A helical minibinder against a Paenibacillus carrier domain

A loop phenylalanine, with acidic residues close by and a largely nonpolar helix alongside, marked the site on the target, a carrier domain-containing protein from Paenibacillus. A 93-residue minibinder was varied against this site, each step starting from the best design so far. All structures, and the effect of every swap on binding, came from computer predictions and were not measured.

Target sequence: MNAIKKLARMVGEVKEDASWELKLTPGTNLIDEVGLDSLQLIQLMLKVEEQFNVQMDFERFDYEHLQTARAFLGFLESLGAEVQLHA

Starting binder: SEKETEEGFKKIKKYLEERAKEYAKDKDNQEKLLKYIKEALKKFGLKPEDFMLKFLLFLYIFLRAKINLDPNNENLKELAKIVEEKIKKKLSQ

Folding the sequences together gives this model.
Amino acid sequence: MNAIKKLARMVGEVKEDASWELKLTPGTNLIDEVGLDSLQLIQLMLKVEEQFNVQMDFERFDYEHLQTARAFLGFLESLGAEVQLHA
Amino acid sequence: SEKETEEGFKKIKKYLEERAKEYAKDKDNQEKLLKYIKEALKKFGLKPEDFMLKFLLFLYIFLRAKINLDPNNENLKELAKIVEEKIKKKLSQ
């Protein structure tokens, strides 16, 4: 499964709004557009640790990684996640 | 100063740890965490527009509550310490 599709599914689960599986794009801002609050972000991080098999590095994590879905996935890849963006 | 930042953080940390005990007792009321953060920002004169500061404070309460429920989990303790250091760094700005 393409990494954007995986992330979009998890965002839909966290938001309890499955429409995000179709709406999320690589350029989507996770705070301003998706509207994740702090609890939802924690929930998302727990899901991505499981689904991408990584351990979040909160020392390196910063607001810039939330500016786009691509930036968030790039951060996960820097932690060792396999991020496949190709169709 | 570093000493004033350290003393200010100790007060914030104590407040957050007490709220974590409250949250651990009533985990069905997760909306309380958002309320606790809003109250902490007001009580300690912290910037409400700083999303990362709010997230780190929230994360700290969440982690301390998890530690209260699973005190032998060293990974949670290490993570809480990392979050604590990031909070102190944000407060020194």
């Amino acid at each position: 499964m393409n990494a954007i599709k995986k992330l979009a599914r998890m965002v839909g689960e966290v938001k309890e709004d499955a429409s995000w599986e179709l709406k999320l794009t690589p350029g989507t801002n996770l705070i301003d557009e998706v509207g994740l609050d702090s609890l939802q972000l924690i929930q998302l991080m727990l899901k991505v640790e499981e689904q991408f098999n990584v351990q979040m590095d909160f020392e390196r994590f910063d607001y810039e990684h939330l500016q786009t879905a691509r930036a968030f996935l790039g951060f996960l890849e820097s932690l060792g996640a396999e991020v496949q963006l190709h169709a | 100063s570093e000493k004033e930042t350290e003393e200010g953080f100790k007060k914030i940390k104590k407040y957050l740890e007490e709220r974590a005990k409250e949250y651990a007792k009533d985990k069905d009321n997760q909306e309380k965490l958002l309320k606790y953060i809003k109250e902490a920002l007001k009580k300690f004169g912290l910037k409400p527009e700083d999303f990362m500061l709010k997230f780190l404070l929230f994360l700290y309460i969440f982690l301390r509550a998890k530690i209260n429920l699973d005190p032998n989990n060293e990974n949670l303790k290490e993570l809480a310490k990392i979050v604590e250091e990031k909070i102190k760094k944000k407060l020194s700005q």

At the start, the binder's third helix laid a row of nonpolar side chains against target residues including Leu41, Ile42, Phe61 and Tyr63. Its fourth helix met the loop carrying the phenylalanine, target Phe58, and its second helix touched target Leu39.

The first step put arginine in place of binder Glu85, a fourth-helix residue with no lasting target contact. Predicted binding improved, and the swap was kept. Arg85 formed a salt bridge with target Glu59, so the gain probably came from turning a like charge near the acidic loop into a complementary one.

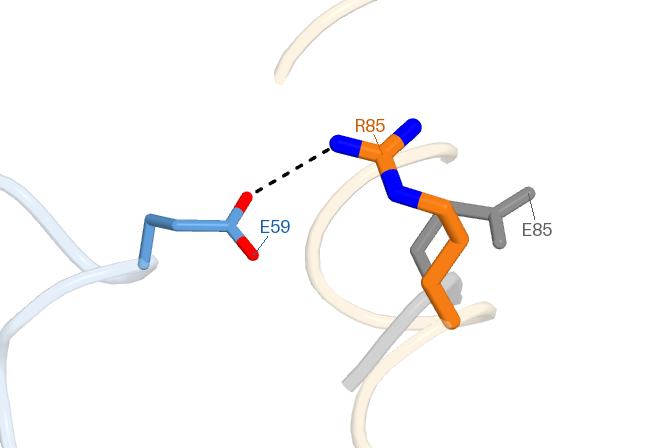
Arginine in place of binder Glu85 beside target Glu59, with the old side chain gray, the new one orange and the target blue. Here and below, any dashes link polar atoms that lie close in one sampled model; the discussion ignores those that don't recur across predictions.

Next came aspartate in place of Met52, which rested on target Phe61, Asp62 and Tyr63 from the third helix. The predicted effect was strongly negative, and methionine stayed. The variant could not be placed reliably on the target. A short acid would plausibly give up nonpolar contact while repelling target Asp62.

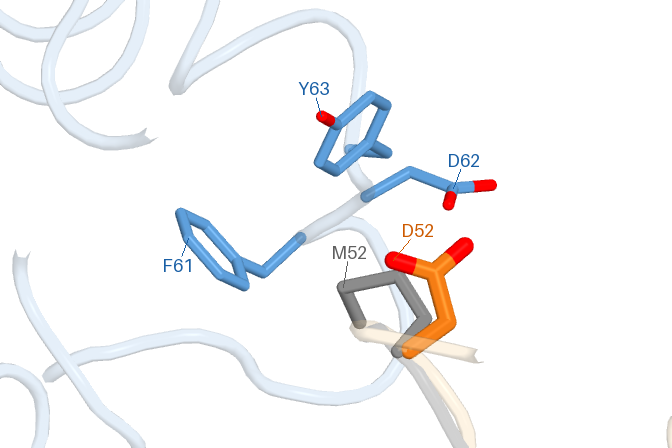
Aspartate in place of binder Met52, overlaid on the earlier pose, with target Phe61, Asp62 and Tyr63.

Lysine was then tried in place of Leu79, a fourth-helix residue lying against target Phe58. This was predicted to boost binding and was carried forward. Lys79 still touched the ring and added a salt bridge to target Glu49, a double role that may suit its long hydrocarbon stem and charged tip. Elsewhere, binder Val83 reached the same ring and the backbone of binder Phe55 hydrogen-bonded to target Ser38, although some third-helix packing was lost.

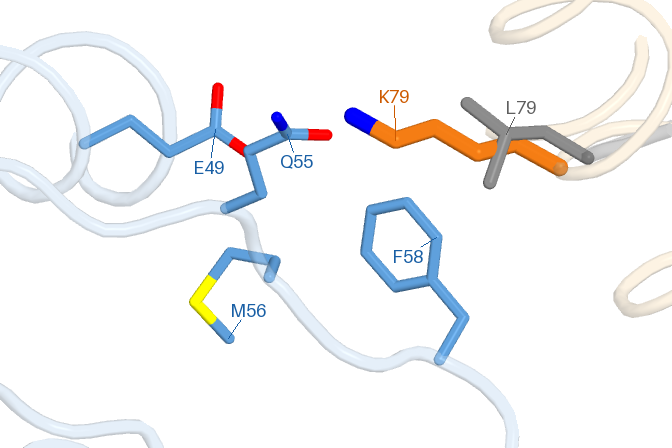
Lysine in place of binder Leu79, with target Glu49, Gln55, Met56 and Phe58.

The following step put tyrosine in place of both Phe51 and Leu59 on the third helix. Phe51 had sat among target Ile31, Asp37, Leu41, Tyr63 and Leu66, and Leu59 against target Ile42 and Phe58. Predicted binding was reduced, and neither swap was kept. Tyr51 hydrogen-bonded to the backbone of target Leu36 and Tyr59 retained the leucine's partners, but binder Phe55 lost its hydrogen bond to target Ser38. The larger, more polar side chains may have shifted the helix, though their separate effects were unknown.

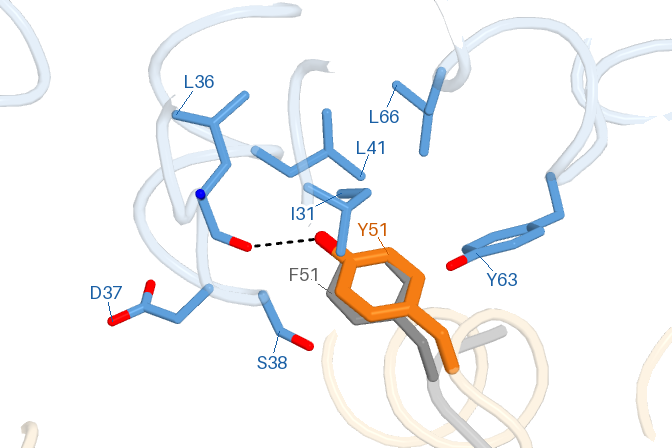
Tyrosine in place of binder Phe51, among target residues including Ile31, Leu36, Leu41, Tyr63 and Leu66.

Farther along that helix, glutamate went in place of Phe62, which leaned on target Ile42. Predicted binding fell sharply, so the ring was retained. Glu62 still reached Ile42, but a carboxylate was probably a poor cover for that hydrophobic side chain. New hydrogen bonds elsewhere, to target Gln43 and Ser38, evidently did not compensate.

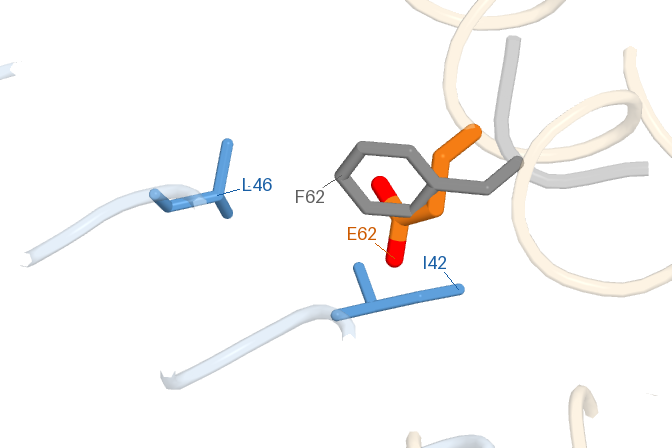
Glutamate in place of binder Phe62, with target Ile42 and Leu46.

Tryptophan was next put in place of the binder's own Phe58, a third-helix residue touching target Ser38. The swap was predicted to diminish binding greatly and was dropped. Trp58 lay against target Leu39 and Ile42, while binder Phe55 lost its packing against Ser38. The bulkier ring may have kept the neighboring residues from seating well.

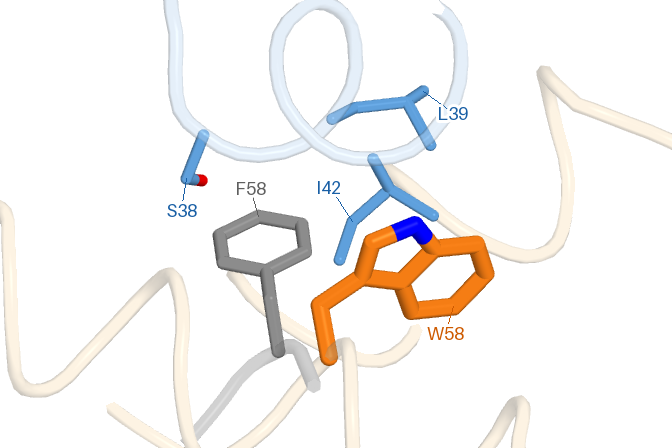
Tryptophan in place of binder Phe58, with target Ser38, Leu39 and Ile42.

Another step placed glutamate in place of Phe51, the binder ring surrounded by target Ile31, Asp37, Leu41, Tyr63 and Leu66. Predicted binding was much reduced, and phenylalanine stayed. No dependable bound arrangement emerged. Burying a charge in a mostly nonpolar pocket, next to an aspartate, would be expected to cost a great deal.

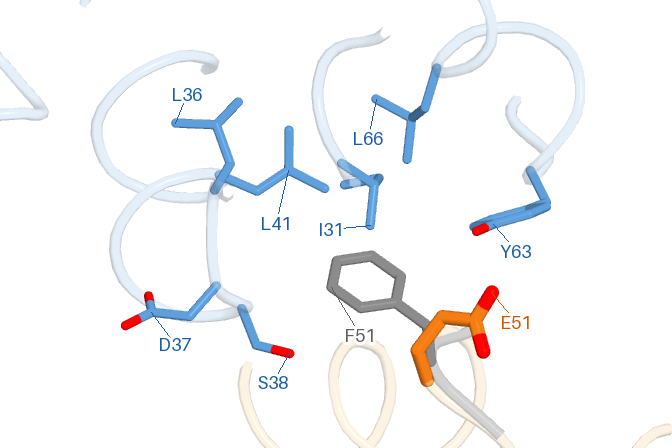
Glutamate in place of binder Phe51, overlaid on the earlier pose, with target residues including Ile31, Asp37, Leu41, Tyr63 and Leu66.

Isoleucine then went in place of binder Met52, which by now touched target Asp62 and Tyr63. The predicted effect was large and negative, and the swap was discarded. Ile52 kept both partners, and the only loss was the contact of binder Lys79 with target Phe58, so the contacts explained little. A stiff, branched side chain may have fitted less well than flexible methionine.

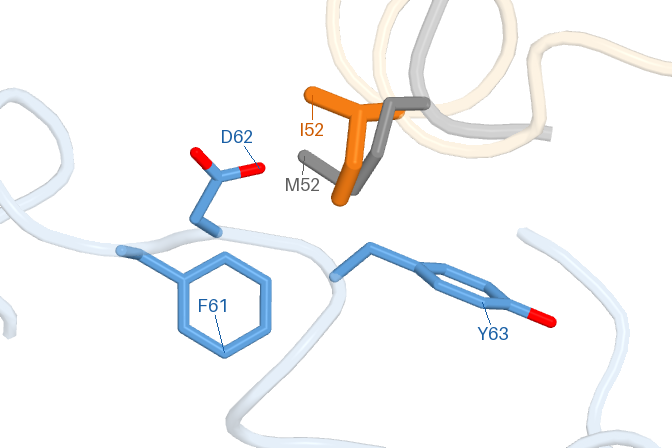
Isoleucine in place of binder Met52, with target Phe61, Asp62 and Tyr63.

A paired step put arginine in place of both Leu34 and Lys86 of the binder. Leu34, on the second helix, had no consistent partner, while Lys86, on the fourth, hydrogen-bonded to the backbone of target Phe58, Glu59 and Phe61. Together the swaps improved predicted binding, and both were adopted. Arg34 formed a salt bridge with target Asp37 and lay against Leu39. Arg86 held the backbone of target Phe58 and Phe61 and added a salt bridge to Asp62. Either new charge pair, or both, could have supplied the gain.

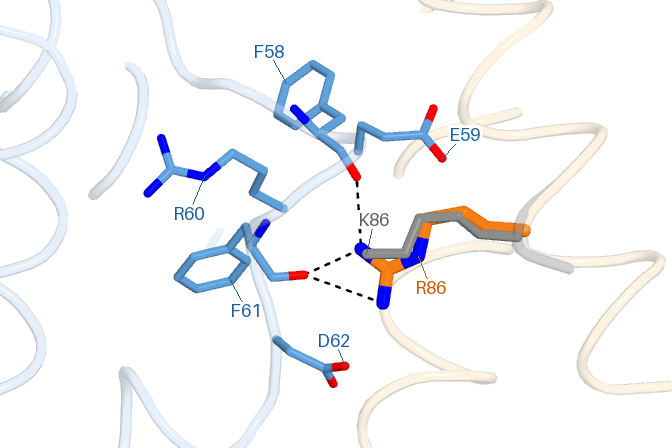
Arginine in place of binder Lys86, with the target loop from Phe58 to Asp62.

Tyrosine was tried in place of binder Val83, which touched target Phe58. Predicted binding dropped steeply, and valine remained. Tyr83 met the same ring, but binder Lys79 and Ile82 both lost contact with it. One large side chain seemed to have displaced a close-fitting group of smaller ones.

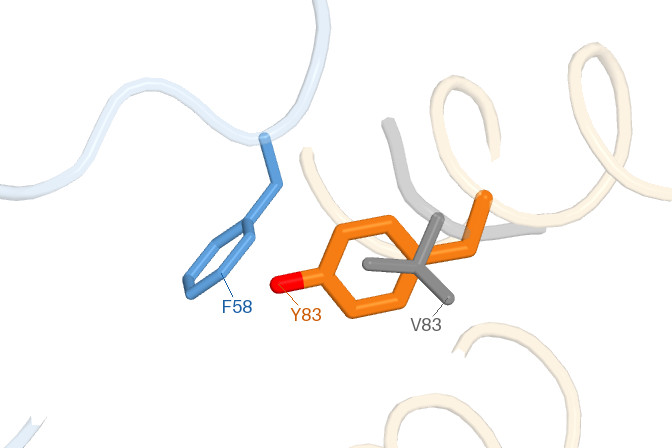
Tyrosine in place of binder Val83, with target Phe58.

Asparagine followed in place of Arg86, the binder residue bonded to the target's loop backbone and to Asp62. This was predicted to diminish binding severely, so arginine was kept. Asn86 only grazed target Phe58 and Glu59. Although an amide can donate hydrogen bonds, this one was probably too short to reach the backbone, and it had no charge to offer the aspartate.

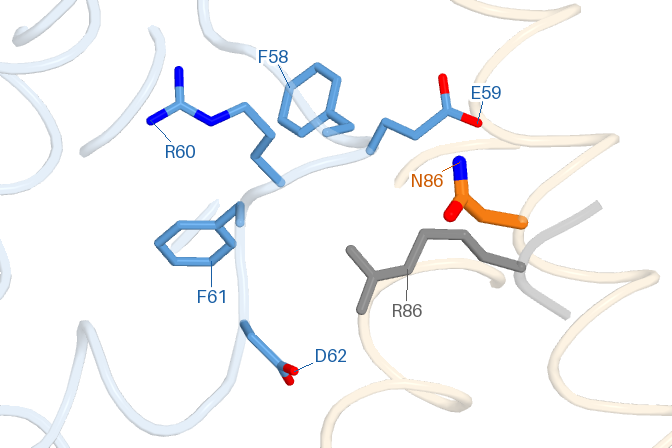
Asparagine in place of binder Arg86, with the target loop from Phe58 to Asp62.

Arginine was then put in place of binder Met52, still lying against target Asp62 and Tyr63. The predicted effect was strongly negative, and methionine again stayed. Arg52 formed a salt bridge with Asp62 and remained on Tyr63, contacts that did not account for the loss. Taken with aspartate and isoleucine, the result suggested a need for a side chain both uncharged and unbranched.

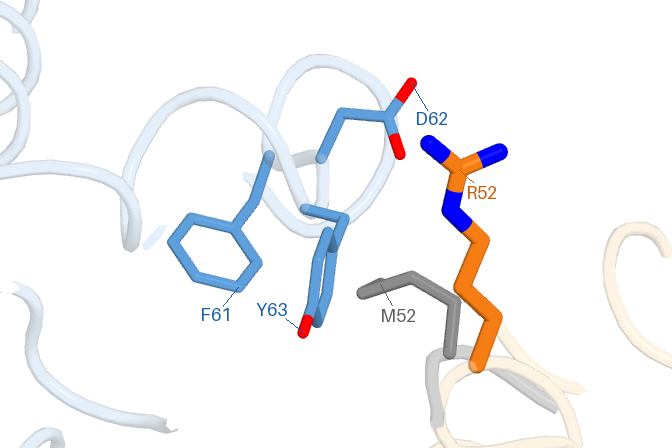
Arginine in place of binder Met52, with target Phe61, Asp62 and Tyr63.

The next step combined tryptophan in place of binder Arg34 with leucine in place of binder Ile82. The arginine had paired with target Asp37 and touched Leu39, and the isoleucine had rested on target Phe58 and Glu59. Predicted binding was reduced, and both swaps were set aside. Trp34 lay against Asp37 without a salt bridge, and Leu82 kept only Glu59. The lost charge pair, the looser hold on target Phe58, or both may have been responsible.

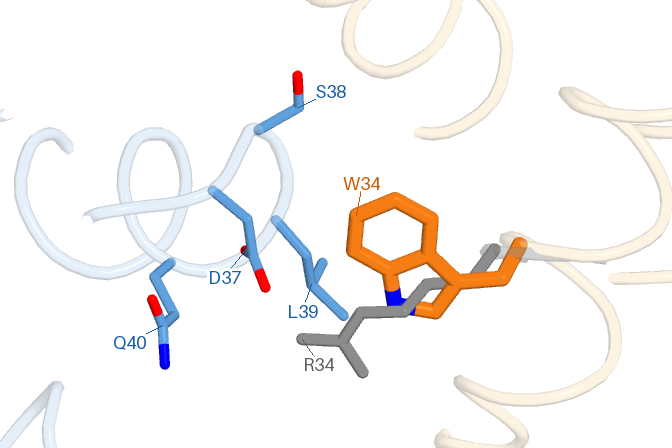
Tryptophan in place of binder Arg34, with target Asp37, Ser38, Leu39 and Gln40.

On the second helix, arginine went in place of Gln30, which touched target Leu39. Predicted binding was essentially unchanged, and the best design so far kept its glutamine. Arg30 made the same contact and formed no salt bridge, so its charge apparently added little.

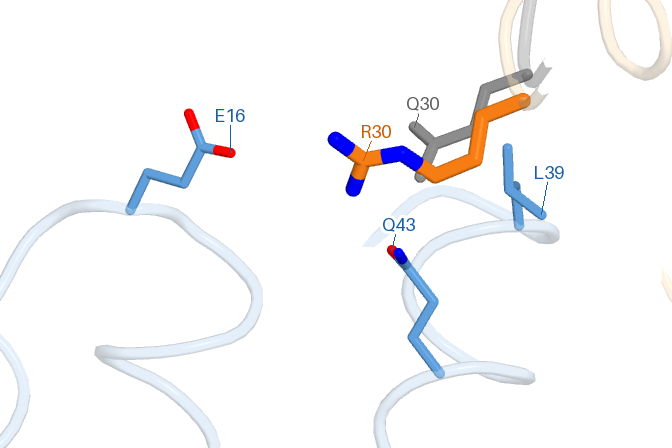
Arginine in place of binder Gln30, with target Glu16, Leu39 and Gln43.

Alanine was tried in place of binder Phe58, whose ring now lay on target Ser38 and Leu39. The predicted effect was positive, and the swap was kept. Ala58 scarcely brushed the target, but binder Leu33 gained contact with target Leu39, and binder Leu59 with target Ile42. Removing bulk probably let these neighbors settle closer, a reading that also fitted the poor result with tryptophan.

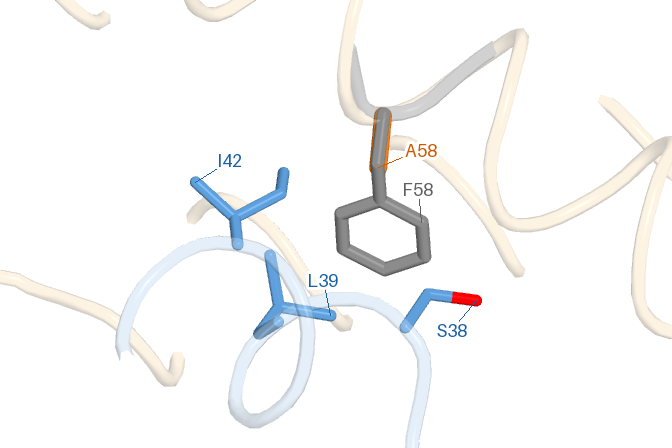
Alanine in place of binder Phe58, with target Ser38, Leu39 and Ile42.

Tyrosine then went in place of binder Phe62, which covered target Ile42 and Leu46. Predicted binding stayed about level, and phenylalanine was retained. Tyr62 covered the same residues, suggesting that the ring mattered here and that a hydroxyl was tolerated where glutamate had not been.

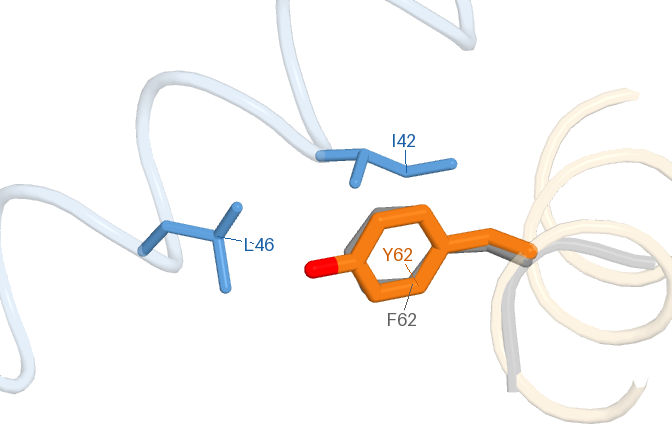
Tyrosine in place of binder Phe62, with target Ile42 and Leu46.

The best design overall carried Arg34, Ala58, Lys79, Arg85 and Arg86. Its predicted binding was greatly improved over the start, and its interface was modelled with confidence.

Final binder: SEKETEEGFKKIKKYLEERAKEYAKDKDNQEKLRKYIKEALKKFGLKPEDFMLKFLLALYIFLRAKINLDPNNENLKEKAKIVERRIKKKLSQ

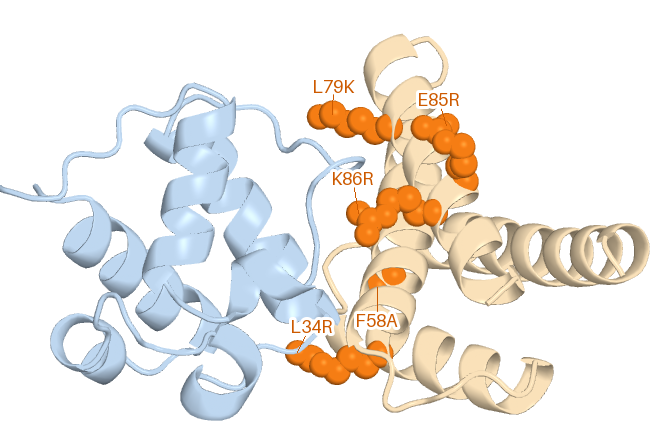
The whole final complex, with the target pale blue, the binder pale orange and the side chains that differ from the start as orange spheres.

The predictions favored a nonpolar center on the binder's third helix. Phe51 filled the pocket lined by target Ile31, Leu41, Tyr63 and Leu66, flexible Met52 lay on target Asp62 and Tyr63, and an aromatic ring at position 62 covered target Ile42 and Leu46. Binder Phe55, never varied, and Leu59 completed that surface, with a small residue preferred at binder position 58. Around target Phe58, the favored arrangement was the shared packing of binder Lys79, Ile82 and Val83, which persisted even though the lysine's salt bridge was absent from the final model.

At the rim, the predictions favored long, positive side chains, with binder Arg34 facing target Asp37, Arg85 facing Glu59, and Arg86 reaching both Asp62 and the loop backbone. They disfavored acids at binder positions 51, 52 and 62, branching or positive charge at 52, large rings at 58 and 83, and a short neutral residue at 86.